Antibody Fv design against a Shewanellaceae transcriptional antiterminator

The binder covers a largely strand-built surface of a Shewanellaceae transcriptional antiterminator, along with nearby loops and the N-terminus of the sequence shown. The structures and effects described here are unverified computational predictions, not measurements.

Target: MMTPYQPISCSLYDQIELACIKGKTIKIELLDGSEITAVPKTTETHSDKNEYLVLTNAEQEVSIRLDLIAMLHFCL

Starting Fv: VH: EVQLVESGAEVKKPGSSVKVSCKASGGYFRLSLITWVRQAPGQGLEWVGGFEIILDKINYAQKFQGRVTITADESTSTAYMELTSLTSEDTAVYYCARMPGLVIFSNNPWGQGTLVTVSS VL: DIQLTQSPSSLSASVGDRVTITCQASQDIDAYLNWYQQKPGKAPNLLIYDVSKLQTGVPSRFRGSGSGTDFTFTISSLQPEDIATYYCQQNYDYPITFGQGTRLEIK

Backbone model:
């Protein structure tokens, strides 16, 4: 396995699900401190059995494995 | 629209080194898995190594271990591959590529390729 | 190292034909298999990732399936622009490896 999945907290998972339900633009902080501003759409389980957050901004779709997400910022 | 643009073709003598650059445009460089793949004339694709930049994690194919170094400069969004102790068997086109990894983008481009010719 | 073996090594088909290429892995790689297209003189281009997911902008005539050790790539109706060499690639474990390629020509 190239990079093993690390389970995220139930609290973070619940926040991710809530963000997808609300469907508004948020800031997503990653483990390295970088940020993505995007609209969360849904979570998906891929063929690797890991969960990904599907994001959109403007014309792009990006799927991010959940264990790269450090925190969400709901402001704005 | 991420694009990868590589440095120009190089002609090298046996025993020397080459350093190929790969400049990414369009953002999100830090989220990328940047890999290096070479193709000798008339041959298939051979993975050289890759850099999972967000994890600061580098892996090399065993064949190149000890003579390849892969680096990245985040301030210029540029990846580099340096191959030392060149022989004629290293003559190939060297591609950089963004491949699917922990982050999957809507586009996953390859560079245009850099021909490295090793001849005496 | 995980070895990928493609079949056939080359094939020739007519416009409109259904084309099938297979890729066999030397061990179970779950669903960590991608397909690339390389036209003559060009860099490879990702078509399919995660066995069956189409990269954005890739026509729906391209299709992938399989799991474990046996994977299939299909073009439902061959077009003239599909002349290329096709490669499977695994990212289950390092080192990343490619199949030997399948050269596709139009009759």
């Amino acid at each position: 396995m190239m990079t093993p999945y690390q389970p995220i907290s139930c609290s973070l998972y619940d926040q991710i699900e809530l963000a997808c339900i609300k469907g508004k633009t948020i800031k997503i902080e990653l483990l390295d401190g970088s940020e993505i501003t995007a609209v969360p759409k849904t979570t998906e389980t891929h063929s690797d059995k890991n969960e990904y957050l599907v994001l959109t901004n403007a014309e792009q779709e990006v799927s991010i494995r959940l264990d790269l997400i450090a925190m969400l910022h709901f402001c704005l | 629209e991420v694009q990868l643009v590589e440095s120009g073709a190089e002609v090298k003598k046996p025993g020397s080194s080459v350093k190929v650059s790969c400049k990414a445009s369009g953002g999100y460089f830090r989220l990328s898995l940047i890999t290096w793949v070479r193709q000798a004339p008339g041959q298939g694709l051979e993975w050289v190594g890759g850099f999972e930049i967000i994890l600061d994690k580098i892996n090399y194919a065993q064949k190149f271990q000890g003579r390849v170094t892969i680096t990245a400069d985040e301030s210029t969004s540029t990846a580099y591959m340096e191959l030392t102790s060149l022989t004629s068997e290293d003559t190939a086109v060297y591609y950089c590529a963004r491949m699917p990894g922990l982050v999957i983008f809507s586009n996953n481009p390859w560079g245009q390729g850099t021909l490295v010719t090793v001849s005496s | 190292d995980i070895q990928l073996t493609q079949s056939p090594s080359s094939l020739s088909a007519s416009v409109g034909d259904r084309v099938t290429i297979t890729c066999q892995a030397s061990q179970d790689i779950d669903a960590y298999l991608n397909w690339y297209q390389q036209k003559p003189g060009k860099a490879p281009n990702l078509l399919i990732y995660d066995v069956s997911k189409l990269q954005t902008g890739v026509p729906s005539r391209f299709r992938g399936s399989g799991s474990g050790t046996d994977f299939t790539f299909t073009i439902s109706s061959l077009q003239p622009e599909d002349i290329a060499t096709y490669y499977c690639q695994q990212n289950y474990d390092y080192p990343i490896t490619f199949g030997q390629g399948t050269r596709l020509e139009i009759k």

HC and LC mark the binder's heavy and light chains, each numbered sequentially. At the start, the third HC loop pairs its backbone with target Glu61, Ser63 and Arg65, while the third LC loop gathers around target Met1 and Met2. Each trial modifies the parent sequence, meaning the best design so far.

1. With HC L31D, I104T and S106Y in place, the binder is predicted to bind far worse. No reliable pose emerges. HC Leu31 had rested on target Leu30 and Ile36, a hydrophobic patch probably ill suited to aspartate, though the other substitutions could also disturb the backbone pairing.

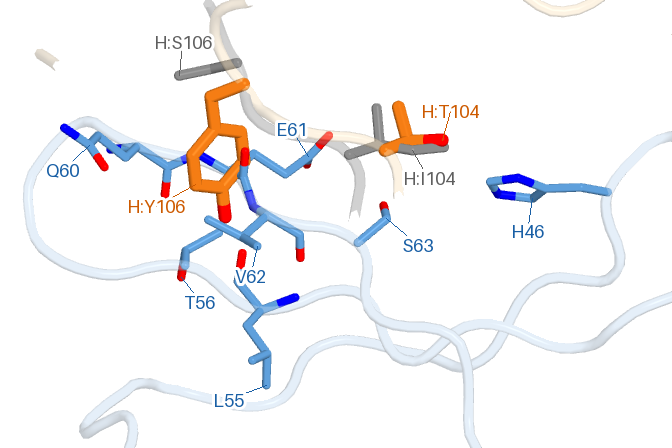
HC S106Y and I104T are overlaid on the earlier pose near target Glu61, Val62 and Ser63, with old side chains gray, new ones orange and target residues blue. In every panel, a dashed line is a polar contact in that particular model; the discussion ignores those that don't recur across predictions.

2. The HC R30S, LC N91K mutant is expected to bind far less avidly than the parent sequence. It cannot be placed with confidence. Serine cannot keep HC Arg30's salt bridge to target Asp32, and lysine brings charge where LC Asn91 met target Met2; either could be responsible.

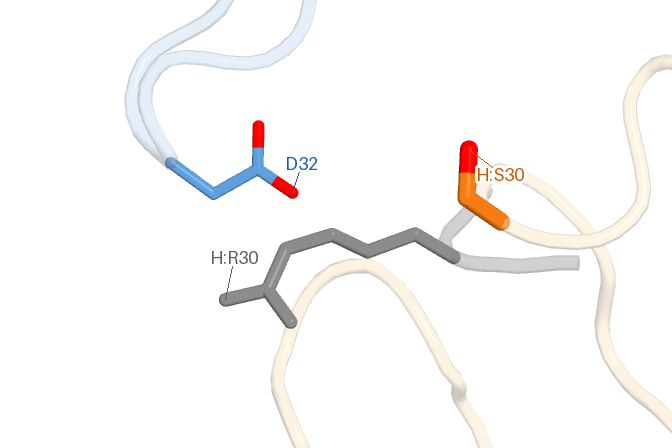
HC R30S is shown with target Asp32.

3. For HC Y28M and L102P, predicted binding improves, and both are carried forward. HC Met28 trades tyrosine's contact with target Ile36 and hydrogen bond to Asn57 for packing against Asn57, Gln60 and Val62. HC Pro102 leaves target Thr3 but keeps the backbone bond to Arg65, and its ring may stiffen the loop. Their contributions cannot be separated.

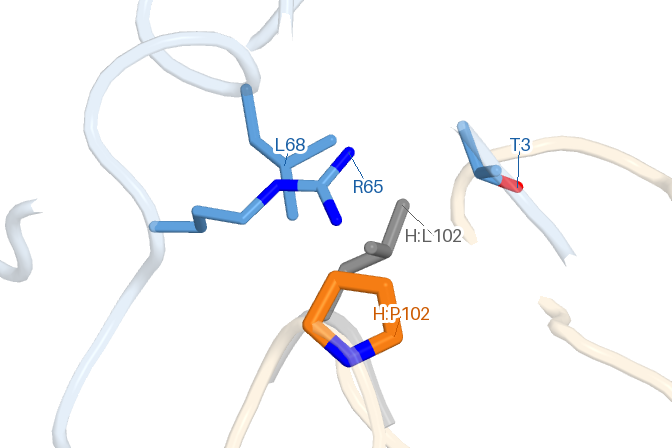
HC L102P is shown with target Thr3, Arg65 and Leu68.

4. Once LC K53T and Y92F are made, the modelled interaction is weakened. LC Thr53 loses lysine's contact with target His46, while LC Phe92 still lies against target Met1 and bonds to the Met2 backbone. The cost may come from the shorter threonine, or from a lost hydrogen bond between HC Arg98 and target Gln60.

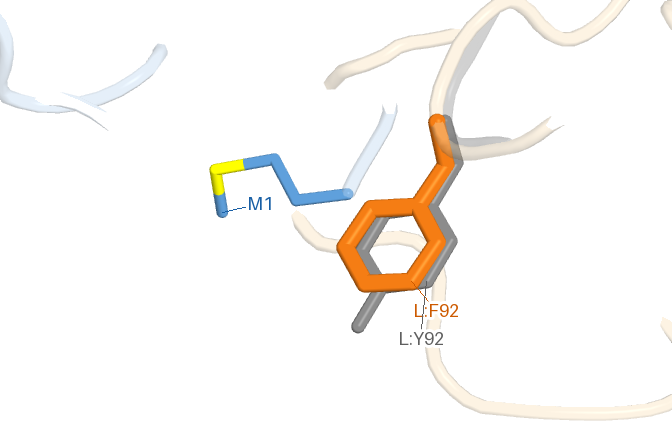
LC Y92F is shown with target Met1.

5. With HC K57R and S106T in place, the binder is predicted to bind worse. HC Arg57 preserves the hydrogen bond to target Thr3, but HC Thr106 loses serine's bonds to the target Glu61 backbone. A branched side chain may fit this end of the paired strand poorly.

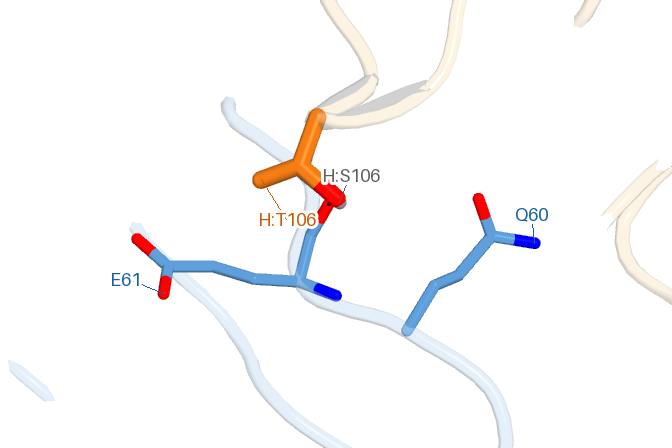
HC S106T is shown with target Gln60 and Glu61.

6. The HC G26F, L55P, V103P mutant is expected to bind far less avidly. HC Phe26 finds no steady partner, HC Pro55 gives up target Thr3, and HC Pro103 meets target Leu68 instead of Ile64. The prolines may distort their loops as well as remove useful packing.

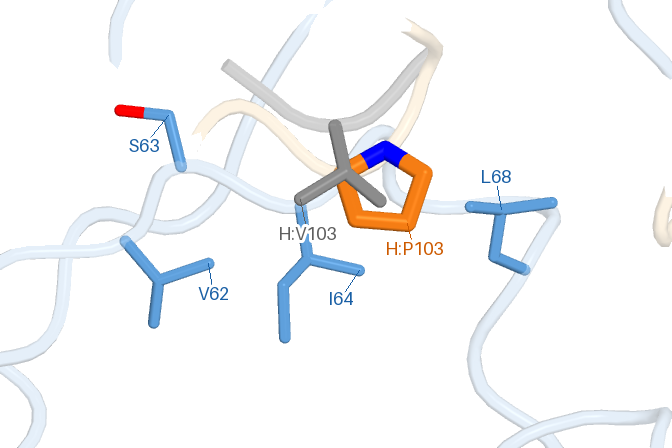
HC V103P is shown with target Val62, Ser63, Ile64 and Leu68.

7. For HC M28L and L33M, computed binding improves, and both enter the parent sequence. HC Leu28 exchanges target Gln60 and Val62 for Ile36 while retaining Asn57. HC Met33 settles against target Met2, which leucine only grazed. Better hydrophobic fit at either site could explain the gain.

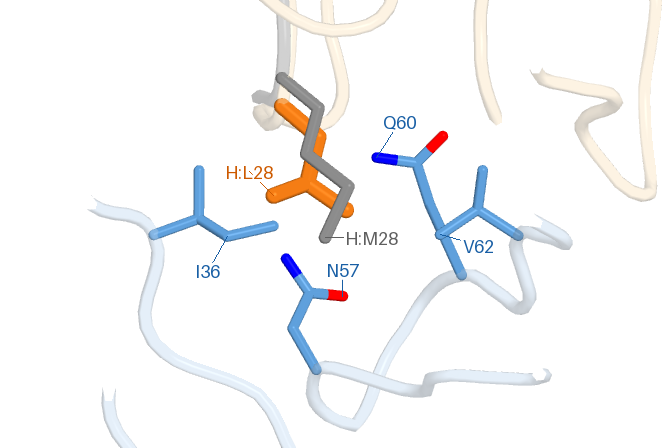
HC M28L is shown with target Ile36, Asn57, Gln60 and Val62.

8. Once HC E52D and LC A31G are made, the predicted interaction is undermined. HC Asp52 loses glutamate's hydrogen bond to target Thr3, and LC Gly31 hardly reaches target Ser47, where alanine's methyl rested. Both substitutions shorten a side chain, so lost reach is a plausible cause.

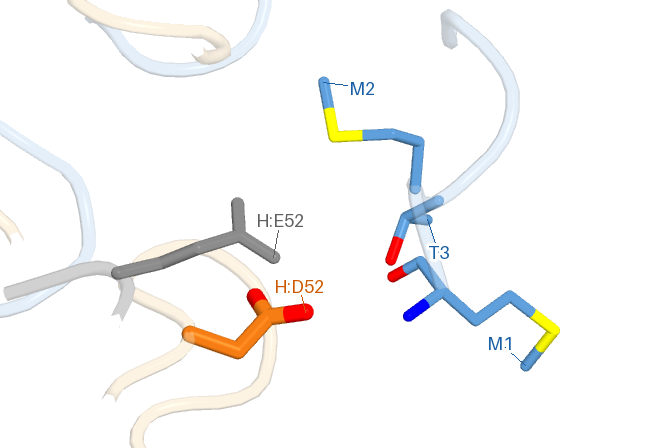
HC E52D is shown with target Met1, Met2 and Thr3.

9. With HC L31P and LC Y92A in place, modelled binding is far worse. HC Pro31 loses leucine's packing against target Ile36 and Val62, and LC Ala92 only brushes target Met1 and Met2, without the former backbone bond. The pose shifts, perhaps because two separate anchors loosen together.

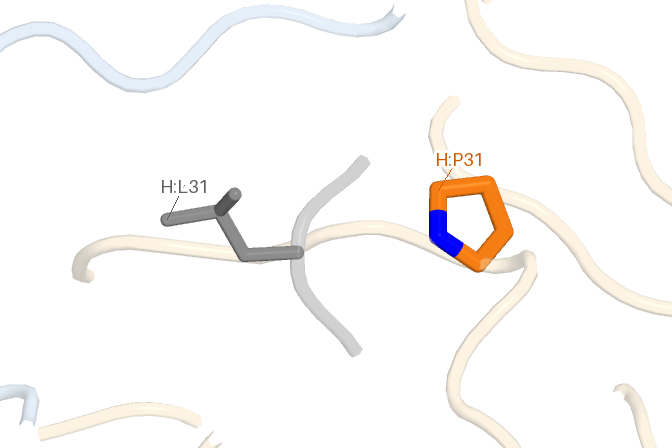
HC L31P is shown with the old binder overlaid on the new pose and no target residue near enough to draw.

10. The HC R30H, I54L, S106D mutant is expected to bind more avidly and becomes the parent sequence. HC His30 replaces the salt bridge to target Asp32 with a hydrogen bond and still bonds to Ser34. HC Leu54 retains target Leu30 and Leu68, and HC Asp106 retains the bonds to target Glu61. These similar contacts do not explain the gain.

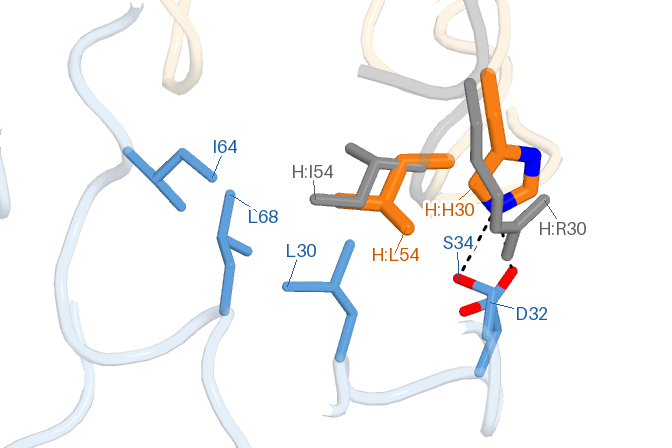
HC I54L and R30H are shown with target Leu30, Asp32, Ser34 and Leu68.

11. For HC L28S and LC Y92M, predicted binding weakens relative to the parent sequence. Small, polar HC Ser28 abandons target Ile36, while LC Met92 keeps the backbone bond to target Met2 but no longer lies against Met1. Lost hydrophobic packing probably contributes.

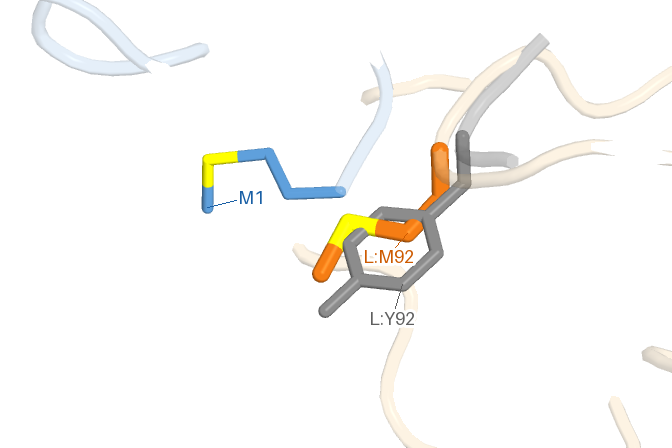
LC Y92M is shown with target Met1.

12. Once HC L55Y and LC Y32F are made, the computed interaction is severely undermined. LC Phe32 loses the hydrogen bond to target Asp48 and the contact with Met1. HC Tyr55 keeps target Thr3 and adds Leu68, but neighbouring HC Leu54 comes away from target Leu30, suggesting that the ring disturbs its loop's fit.

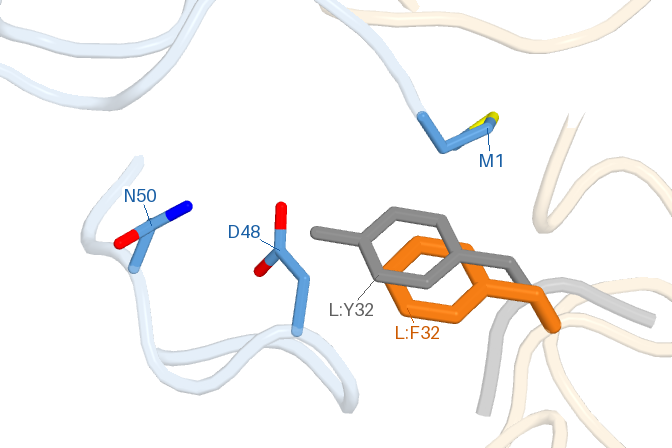
LC Y32F is shown with target Met1, Asp48 and Asn50.

13. With HC L28F and D106T in place, the binder is predicted to bind far worse. HC Phe28 leaves target Ile36 and spreads across Ala38, Thr56, Asn57, Gln60 and Val62, while HC Thr106 keeps the bonds to target Glu61. The contacts give no clear cause, although threonine here also accompanies the decline in trial 5.

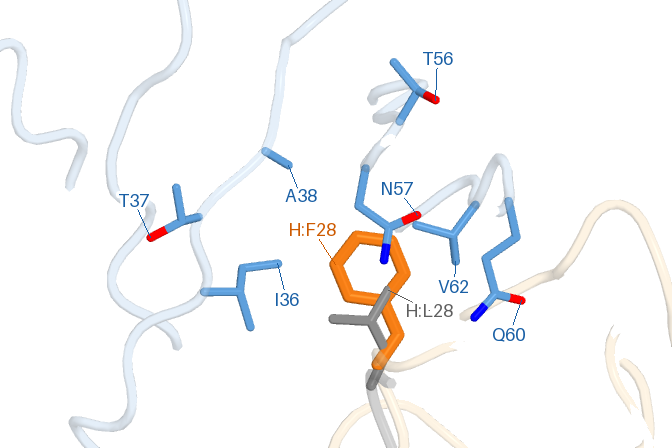
HC L28F is shown with target Ile36, Ala38, Asn57, Gln60 and Val62.

14. The HC L28G, L31Y mutant is expected to bind far less avidly. HC Gly28 has no side chain to offer target Ile36. Where leucine made only light contact, HC Tyr31 presses against target Leu30 and Ile36 and bonds to Ser34 and the Glu35 backbone. However, HC His30 loses its bond to target Ser34 and HC Leu54 loses target Leu68, possibly through crowding.

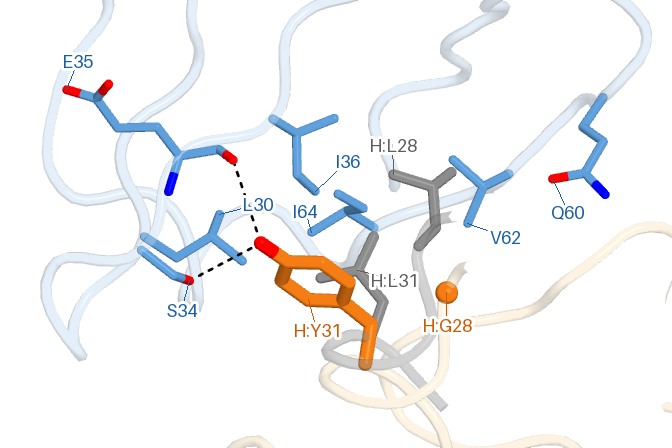
HC L31Y and L28G are shown with target Leu30, Ser34, Glu35 and Ile36.

15. For LC A31S and Y32G, predicted binding is about unchanged, and the parent sequence stands. LC Gly32 loses target Met1 and Asp48, but LC Ser31 reaches target Asp48 as well as Ser47, and LC Asp50 gains hydrogen bonds to that serine. These gains may offset the missing ring.

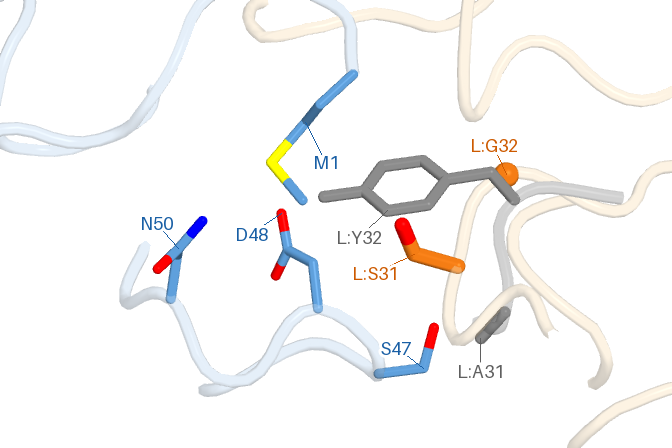
LC A31S and Y32G are shown with target Met1, Ser47 and Asp48.

16. Once LC D30P and Y92I are made, the modelled interaction is roughly preserved, and neither is carried forward. LC Pro30 grazes target Ser47, where aspartate had no steady contact. LC Ile92 loses packing against target Met1 but keeps the backbone bond to Met2, suggesting that an aromatic ring is dispensable in this setting.

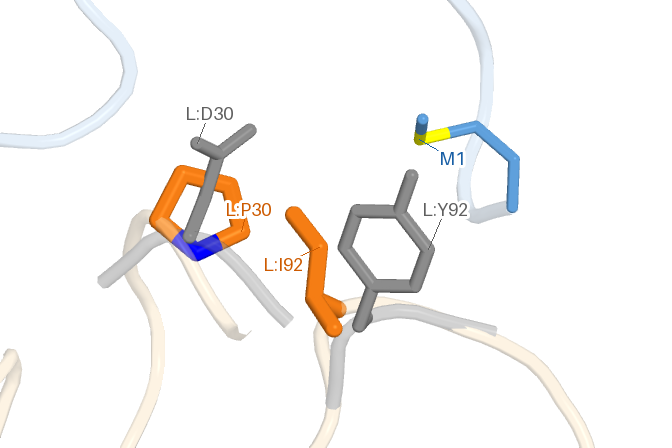
LC Y92I and D30P are shown with target Met1.

The best design comes from trial 10 and is predicted to bind far better than the start, with a confidently modelled interface. It carries HC Y28L, R30H, L33M, I54L, L102P and S106D, with the LC unchanged.

Final Fv: VH: EVQLVESGAEVKKPGSSVKVSCKASGGLFHLSMITWVRQAPGQGLEWVGGFEILLDKINYAQKFQGRVTITADESTSTAYMELTSLTSEDTAVYYCARMPGPVIFDNNPWGQGTLVTVSS VL: DIQLTQSPSSLSASVGDRVTITCQASQDIDAYLNWYQQKPGKAPNLLIYDVSKLQTGVPSRFRGSGSGTDFTFTISSLQPEDIATYYCQQNYDYPITFGQGTRLEIK

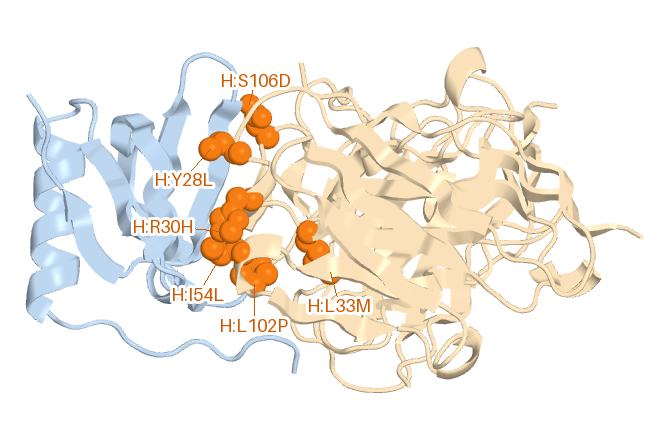
The final complex shows the target in pale blue and the binder in pale orange, with side chains that differ from the start as orange spheres.

The predictions favor a binder that pairs its third HC loop with the target strand from Glu61 to Arg65. HC Pro102, Ile104 and Asp106 supply the backbone bonds, while hydrophobic HC Val103 and Phe105 cover target Ile64 and Val62. Around this core, they favor medium-sized nonpolar side chains: HC Leu28 and Leu31 by target Ile36, HC Leu54 on target Leu30 and Leu68, HC Leu55 on target Thr3, and HC Met33 on target Met2. Target Asp32 and Ser34 suit a hydrogen-bonding partner such as HC His30. LC positions 32 and 92 can lose their rings in some combinations, with the backbone bond to target Met2 intact.

Because every trial combines substitutions, preferences at single positions remain inferences. The predictions disfavor tiny or aromatic residues at HC 28, aspartate, proline or tyrosine at HC 31, proline or tyrosine at HC 55, proline at HC 103, and threonine or tyrosine at HC 106. Around the target's hydrophobic patch, they favor a leucine-sized fit over a larger ring that touches more residues.